Pairing a Minibinder with a Strand of an NYN Domain

An exposed β-strand offers a binder backbone hydrogen bonds, but water offers them too. A binder must also suit the surrounding side chains, which at this site on an NYN domain-containing protein from Halobacteria were a mixture of acidic, basic and nonpolar groups. All structures and binding effects described here were computed, and are plausible estimates rather than measurements.

Target sequence: MTISIFAEDAGTTREETDIPFKRFYQGGFLTVSSLADQLGEYGDVQLHILSERFGLVRGGENVNKCRPQDQAASEDEGEVLSTVLERVADSDVVVILLSSSRFDSLIVSNWEQIVDRAKPDSVWCLGAARSSLDAIDFDPLQQKNCEIVTYERVGVARISNEVREKLLEQVEQQQSE

Starting binder sequence: HPRPRTIIIVTDIPPGPGNLADARALLARLYGADVPYEVRIDYDPARDVLRITFRVRLPSGEIRIFIVIYRRDRNQ

A model of the two together, with the target as the first chain:
């Protein structure tokens, strides 16, 4: 089972930098890193972290190997979108936990391309404001027999215990099929 | 044998008297105002969580499960 998580970074970080990004971010991000650990029991988890400071990084990358200013890689939405499309095409589980503005600009604006790549029977978890989720047409995913868990929140979407529980229930059901 | 596929919406609205009306509005947006369905309401007092489950029959005869969760936001 291949699992992809897209998440916003956090302003609160550890001082230690000889560690992976997954362990570097603190605060509300800890719910995301904990989810990644739990999902690791079901398959290969790829955690993608969107950071203004570092650009798009992977949770397993060492923070020391990324230099913010030398890699002042544009927040090139084209590059991020390309990664999203590649990962969606290969993932049995897709989890999207972004800020409201980033969810709208990256996910809502490109939704048709994203769902076109969706694997049949994949599990999706989306966190955003209700108005953003209302702008999404879930019919293409339903036609592919995907399972969908949405989470309504204003601000940066982190994962609550209720959403985590529902997501894990769907992932476990998928694995037993 | 595949199980019925599910959409779950976890809201930021606490349990309360308007929940069924809100869930029916969401159902109508997803599947249309006239879609046949059965509805079940379950409350978990340990978590203070209200779950409204719709069993939706599509025109194809296929069954879909639509669940809306109402909970007190643990915003702290």
């Amino acid at each position: 089972m291949t699992i992809s998580i897209f998440a916003e970074d956090a302003g609160t970080t550890r001082e230690e930098t000889d560690i992976p990004f997954k362990r570097f971010y603190q605060g509300g991000f800890l719910t995301v890193s904990s989810l990644a650990d739990q999902l690791g029991e079901y398959g290969d988890v790829q955690l993608h972290i969107l950071s203004e400071r570092f650009g798009l990084v992977r949770g397993g990358e060492n923070v020391n190997k990324c230099r913010p200013q030398d890699q002042a890689a544009s927040e090139d939405e084209g590059e991020v979108l390309s990664t999203v499309l590649e990962r969606v095409a290969d993932s049995d589980v897709v989890v999207i936990l972004l800020s409201s503005s980033r969810f709208d600009s990256l996910i809502v604006s490109n939704w048709e391309q994203i769902v076109d790549r969706a694997k049949p029977d994949s599990v999706w978890c989306l966190g955003a404001a209700r108005s953003s989720l209302d702008a999404i047409d879930f019919d293409p995913l339903q036609q592919k027999n995907c399972e969908i868990v949405t989470y309504e929140r204003v601000g940066v979407a982190r994962i609550s215990n209720e959403v985590r529980e529902k997501l894990l229930e769907q992932v476990e059901q998928q694995q037993s099929e | 044998h595949p199980r019925p596929r599910t959409i779950i919406i976890v809201t930021d609205i606490p349990p309360g008297p308007g929940n069924l009306a809100d869930a029916r509005a969401l159902l109508a947006r997803l599947y249309g105002a006239d879609v046949p369905y059965e509805v079940r309401i379950d409350y978990d007092p340990a978590r203070d969580v209200l779950r409204i489950t719709f069993r939706v029959r599509l025109p194809s005869g296929e069954i879909r499960i639509f669940i809306v969760i109402y909970r007190r936001d643990r915003n702290q």

The binder had 76 residues, so all higher numbers belong to the target. Its first strand paired with target I148, T150 and E152, while its helix lay against target R130, F138 and Q142. Binder R3 and R5 formed salt bridges in an acidic patch comprising target D121, E147 and E177. Each mutant was compared with the parent, meaning the best design up to that point.

For the mutant with R3P and E62H, predicted affinity went down. Proline lost the salt bridges from R3 to target E147 and E177 and the hydrogen bond to Q173. Because E62 had only grazed target N145, the missing arginine was the likelier cause. The parent was kept.

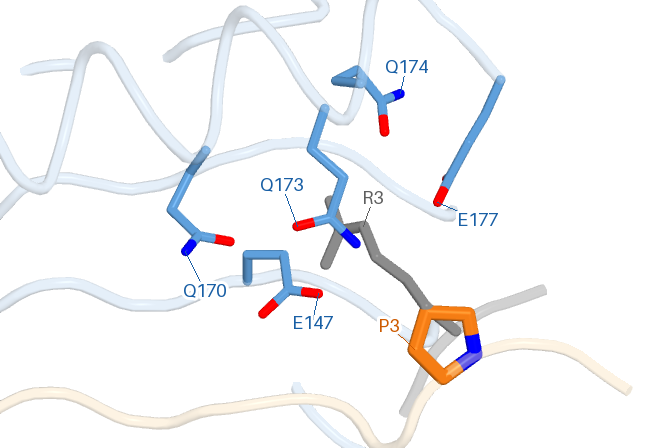
R3P is shown with target E147, Q170, Q173, Q174 and E177, with the old side chain gray, the new one orange and target residues blue. Dashes in these pictures mark polar contacts in a single prediction; the text counts only contacts that most of the models share.

The pair L26F and D73N registered as probably neutral for predicted affinity. Leucine had brushed target R130, and phenylalanine merely brushed R130 and D134. Position 73 lost a marginal contact with target R153. Neither edit was retained.

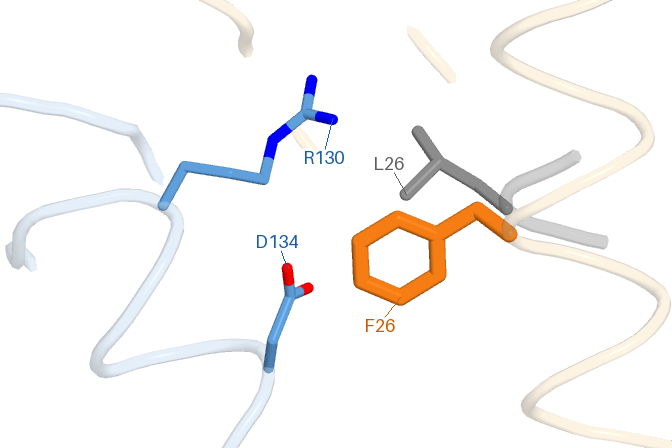
L26F is shown with target R130 and D134.

Within the binder, I8V and L26R were predicted to increase affinity for the target. R26 formed a salt bridge with target E152 and lay against R130 despite their like charges. Valine preserved the strand pairing and the contact with target V149, but gave up K166 and Q170. Elsewhere, binder R71 gained a hydrogen bond to target Y151, while R64 lost one to N145. The new salt bridge may have helped, although the edits were not separated. This mutant became the parent.

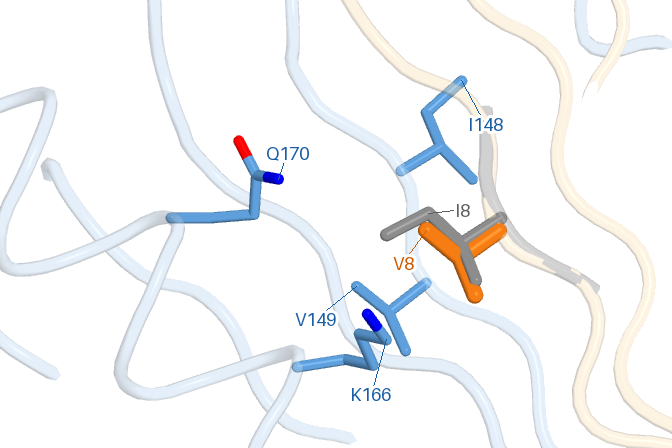
I8V is shown with target I148, V149, K166 and Q170.

With D12S and E62L, computed affinity stayed flat. Serine added a hydrogen bond to the backbone of target E152, which aspartate had scarcely reached, and position 62 lost its slight contact with N145. The new bond may only have replaced one to water. The parent stood.

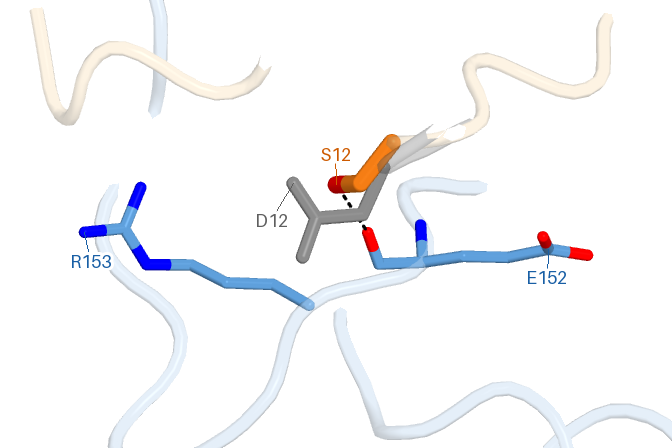
D12S is shown with target E152 and R153.

The prediction for T6N and Q76R pointed to a loss of affinity, and both were dropped. N6 kept the backbone bonds to target E147 and I148, whereas R76 lost glutamine's contact with S160. These contacts explained little, though asparagine's lower preference for strands may have contributed.

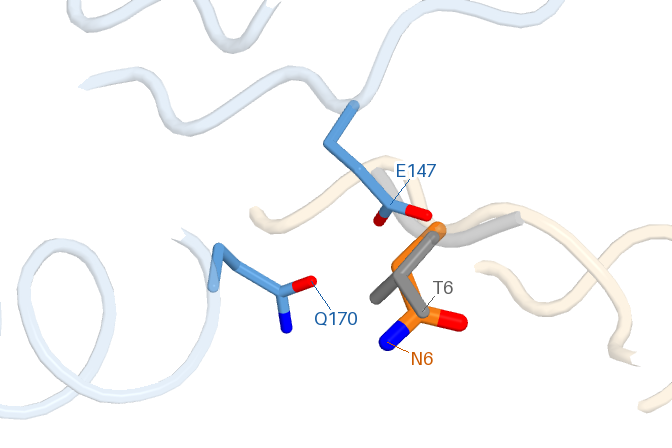
T6N is shown with target E147 and Q170.

Together, I7F and V10Y increased the binder's modelled affinity. I7 had rested on target Q142 and I148, and phenylalanine also reached F138 and T150. On the strand's opposite face, tyrosine kept valine's contacts with target Y151 and V163 and added V149, E162 and K166. The rings presumably buried more surface while preserving the backbone pairing. Both edits entered the parent.

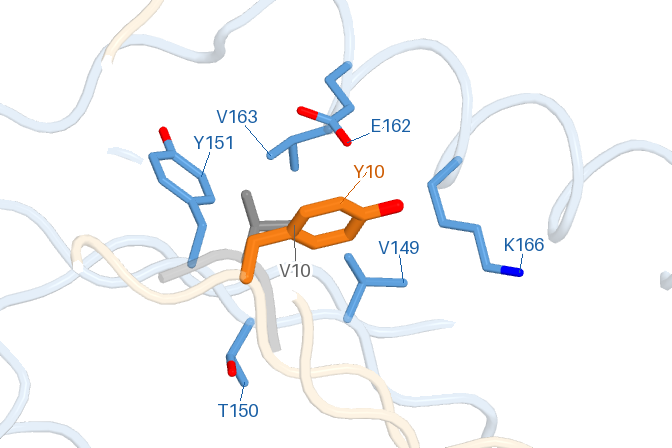
V10Y is shown with target V149, T150, Y151, E162, V163 and K166.

In the mutant carrying Y10V and A46R, predicted affinity was level. Valine's side chain retreated to target Y151 and V163, and position 46 remained off the interface. Binder R47 gained a salt bridge to target E162, which may have compensated. Tyrosine thus appeared dispensable here, but the parent was kept.

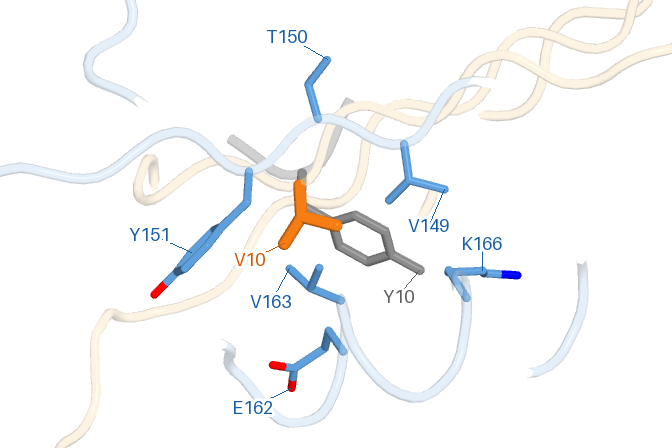
Y10V is shown with target V149, T150, Y151, E162, V163 and K166.

The prediction for R74H and Q76T suggested no real effect on affinity. Neither tail position held a lasting contact with the target before or after, and neither edit was carried forward.

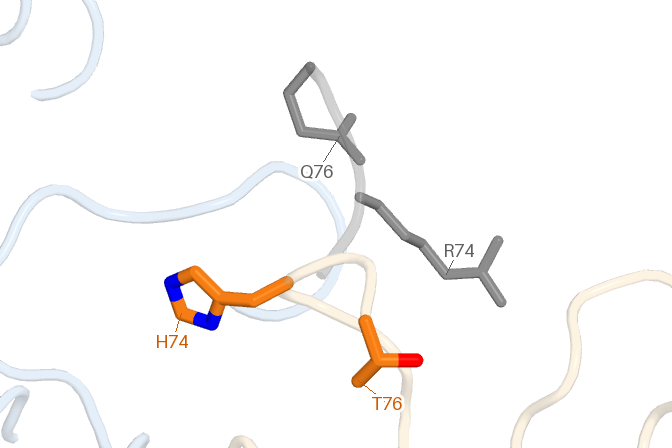
Q76T and R74H are shown with the old binder laid onto the new pose and no target residue near enough to draw.

Introducing T6Y and Q76K did not appreciably alter expected affinity. Y6 retained threonine's backbone bonds and added contact with target Q170, but binder F7 lost T150. Position 76 stayed free. Tyrosine, like threonine, suits a strand, which may explain why it was tolerated. The parent was unchanged.

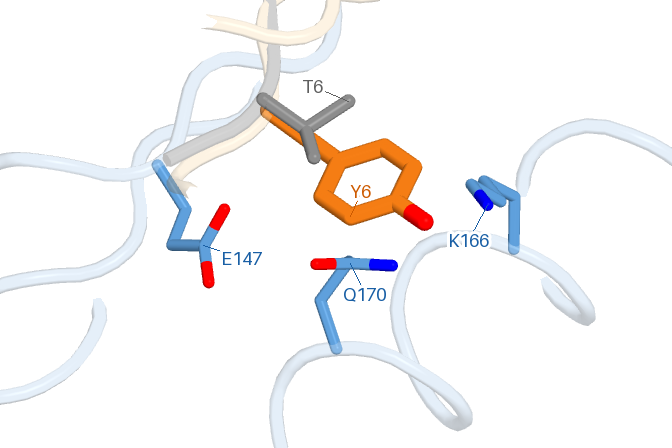
T6Y is shown with target E147, K166 and Q170.

For D12R and Q76R, predicted affinity fell sharply. D12 had sat near target E152, so reversing its charge might have seemed attractive. Instead, the binder adopted a different pose, with R12 at the other end of the target strand, forming a salt bridge to E147 and hydrogen bonds to Q174 and the backbones of D121 and N145. These bonds apparently could not make up for the original arrangement. R76 made no stable contact, but it had now appeared in two poorer mutants and could not be cleared of blame. Both edits were discarded.

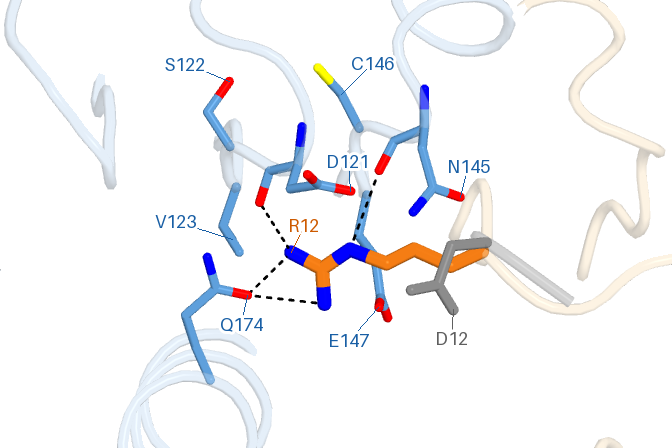
D12R is shown with target D121, S122, V123, N145, C146, E147 and Q174, with the old binder laid onto the new pose.

The pair T6D and T11K registered as a predicted loss of affinity and was set aside. D6 gained a salt bridge to target K166 but placed a negative charge beside E147. K11 turned a glancing contact with target E152 into a salt bridge but approached the positive R130, against which binder R26 no longer packed. Repulsion may have outweighed attraction. Aspartate also resembles asparagine in forming strands poorly, an explanation consistent with every variant at position 6.

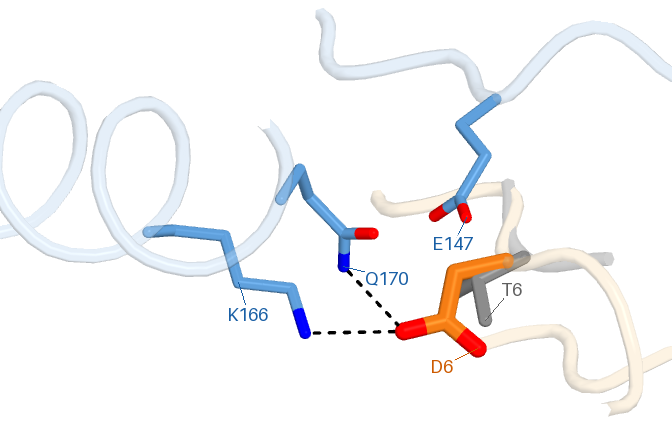
T6D is shown with target E147, K166 and Q170.

Within the binder, F7V and R29K left computed affinity about the same. Valine kept only target I148 among the ring's partners, and K29 exchanged arginine's salt bridge with target D134 for a hydrogen bond to its backbone. New contacts from binder L30 to target D139 and from R64 to Q142 may have offset these losses. The parent retained F7 and R29.

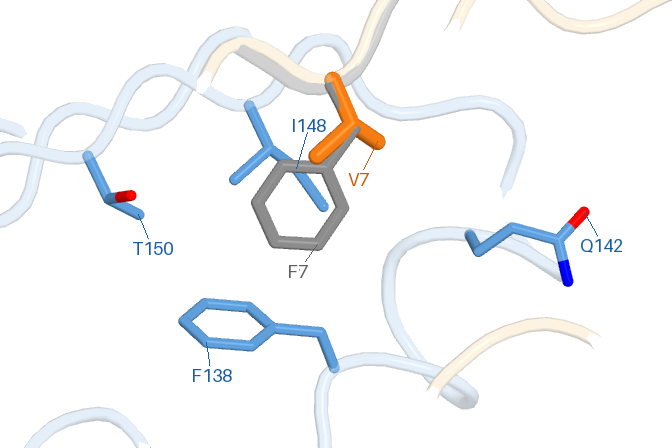
F7V is shown with target F138, Q142, I148 and T150.

With V8T and Y10V, modelled affinity held steady, and the parent stayed. Both positions kept their backbone pairing. Position 10 surrendered target V149 and K166, but T8 picked up those same residues, suggesting that neighbors on one face of a strand could share the packing. Binder T11 also gained a hydrogen bond to target E152.

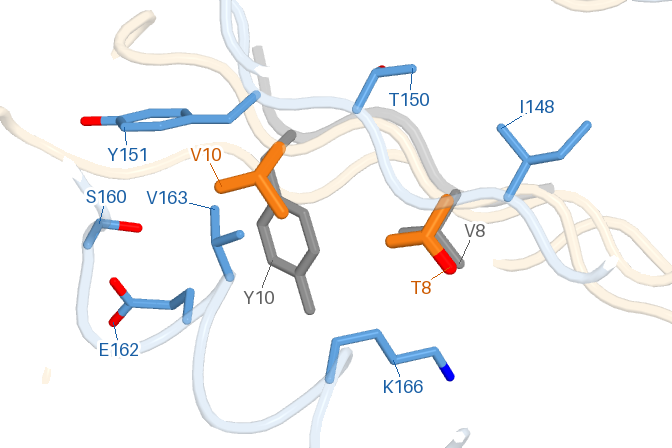
Y10V and V8T are shown with target I148, T150, Y151, S160, E162, V163 and K166.

The edits H1R and Q76M were predicted to be roughly neutral for affinity. Position 1 remained unengaged, while methionine brought the free tail against target R158, I159 and S160. Ordering a flexible end may have cost as much as this packing returned. Neither edit was adopted.

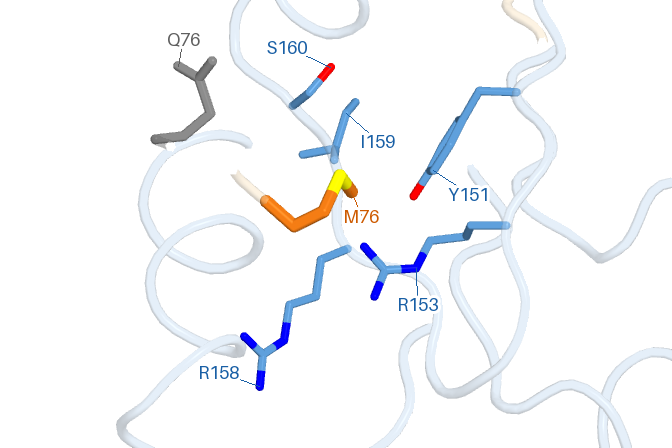
Q76M is shown with target Y151, R153, R158, I159 and S160, with the old binder laid onto the new pose.

Introducing H1L and R26P did not noticeably change expected affinity. Position 1 again made no lasting contact. Proline removed the salt bridge to target E152 but also the positive charge beside R130, and binder T11 settled against E152. These effects may have cancelled, although the contacts did not explain the tolerance of proline in a helix. The parent was kept.

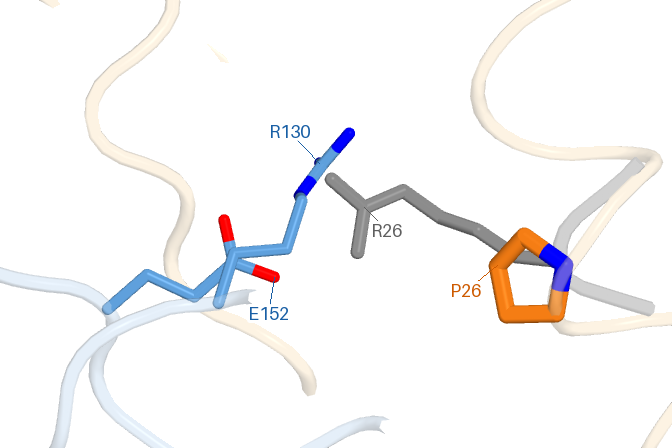
R26P is shown with target R130 and E152.

The best design overall carried I7F, I8V, V10Y and L26R. It had a confidently modelled interface and ranked far above the starting binder in predicted binding.

Final binder sequence: HPRPRTFVIYTDIPPGPGNLADARARLARLYGADVPYEVRIDYDPARDVLRITFRVRLPSGEIRIFIVIYRRDRNQ

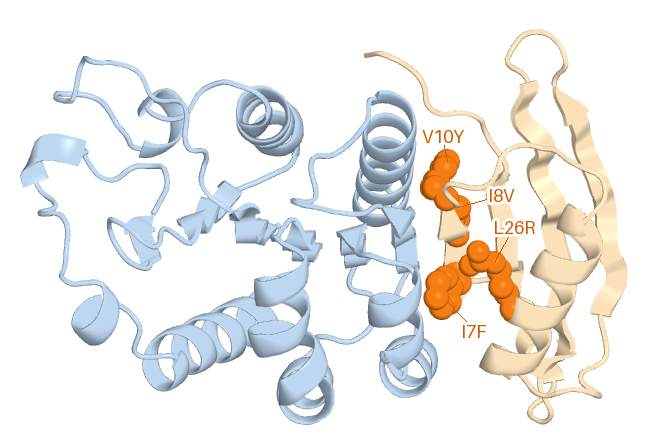
The whole final complex is shown with the target pale blue, the binder pale orange and the side chains that differ from the start as orange spheres.

For this target, the predictions favored a binder strand whose positions 6, 8 and 10 paired with target I148, T150 and E152, using good strand formers such as threonine, valine and tyrosine. Aromatic residues at binder positions 7 and 10 helped as a pair, although either could give way to valine alongside other edits. Arginines at 3 and 5 matched the acidic patch around target E147. In the helix, L30 and Y31 covered target F138 and Q142, while R26 reached E152 but appeared replaceable.

The predictions disfavored mutants that replaced binder R3 with proline, put asparagine or aspartate at 6, or combined arginines at 12 and 76, though each of these results came from paired edits. Extra contacts from the binder's tail brought no predicted benefit, and a new salt bridge was best judged together with the charges around it and the pose that it accompanied.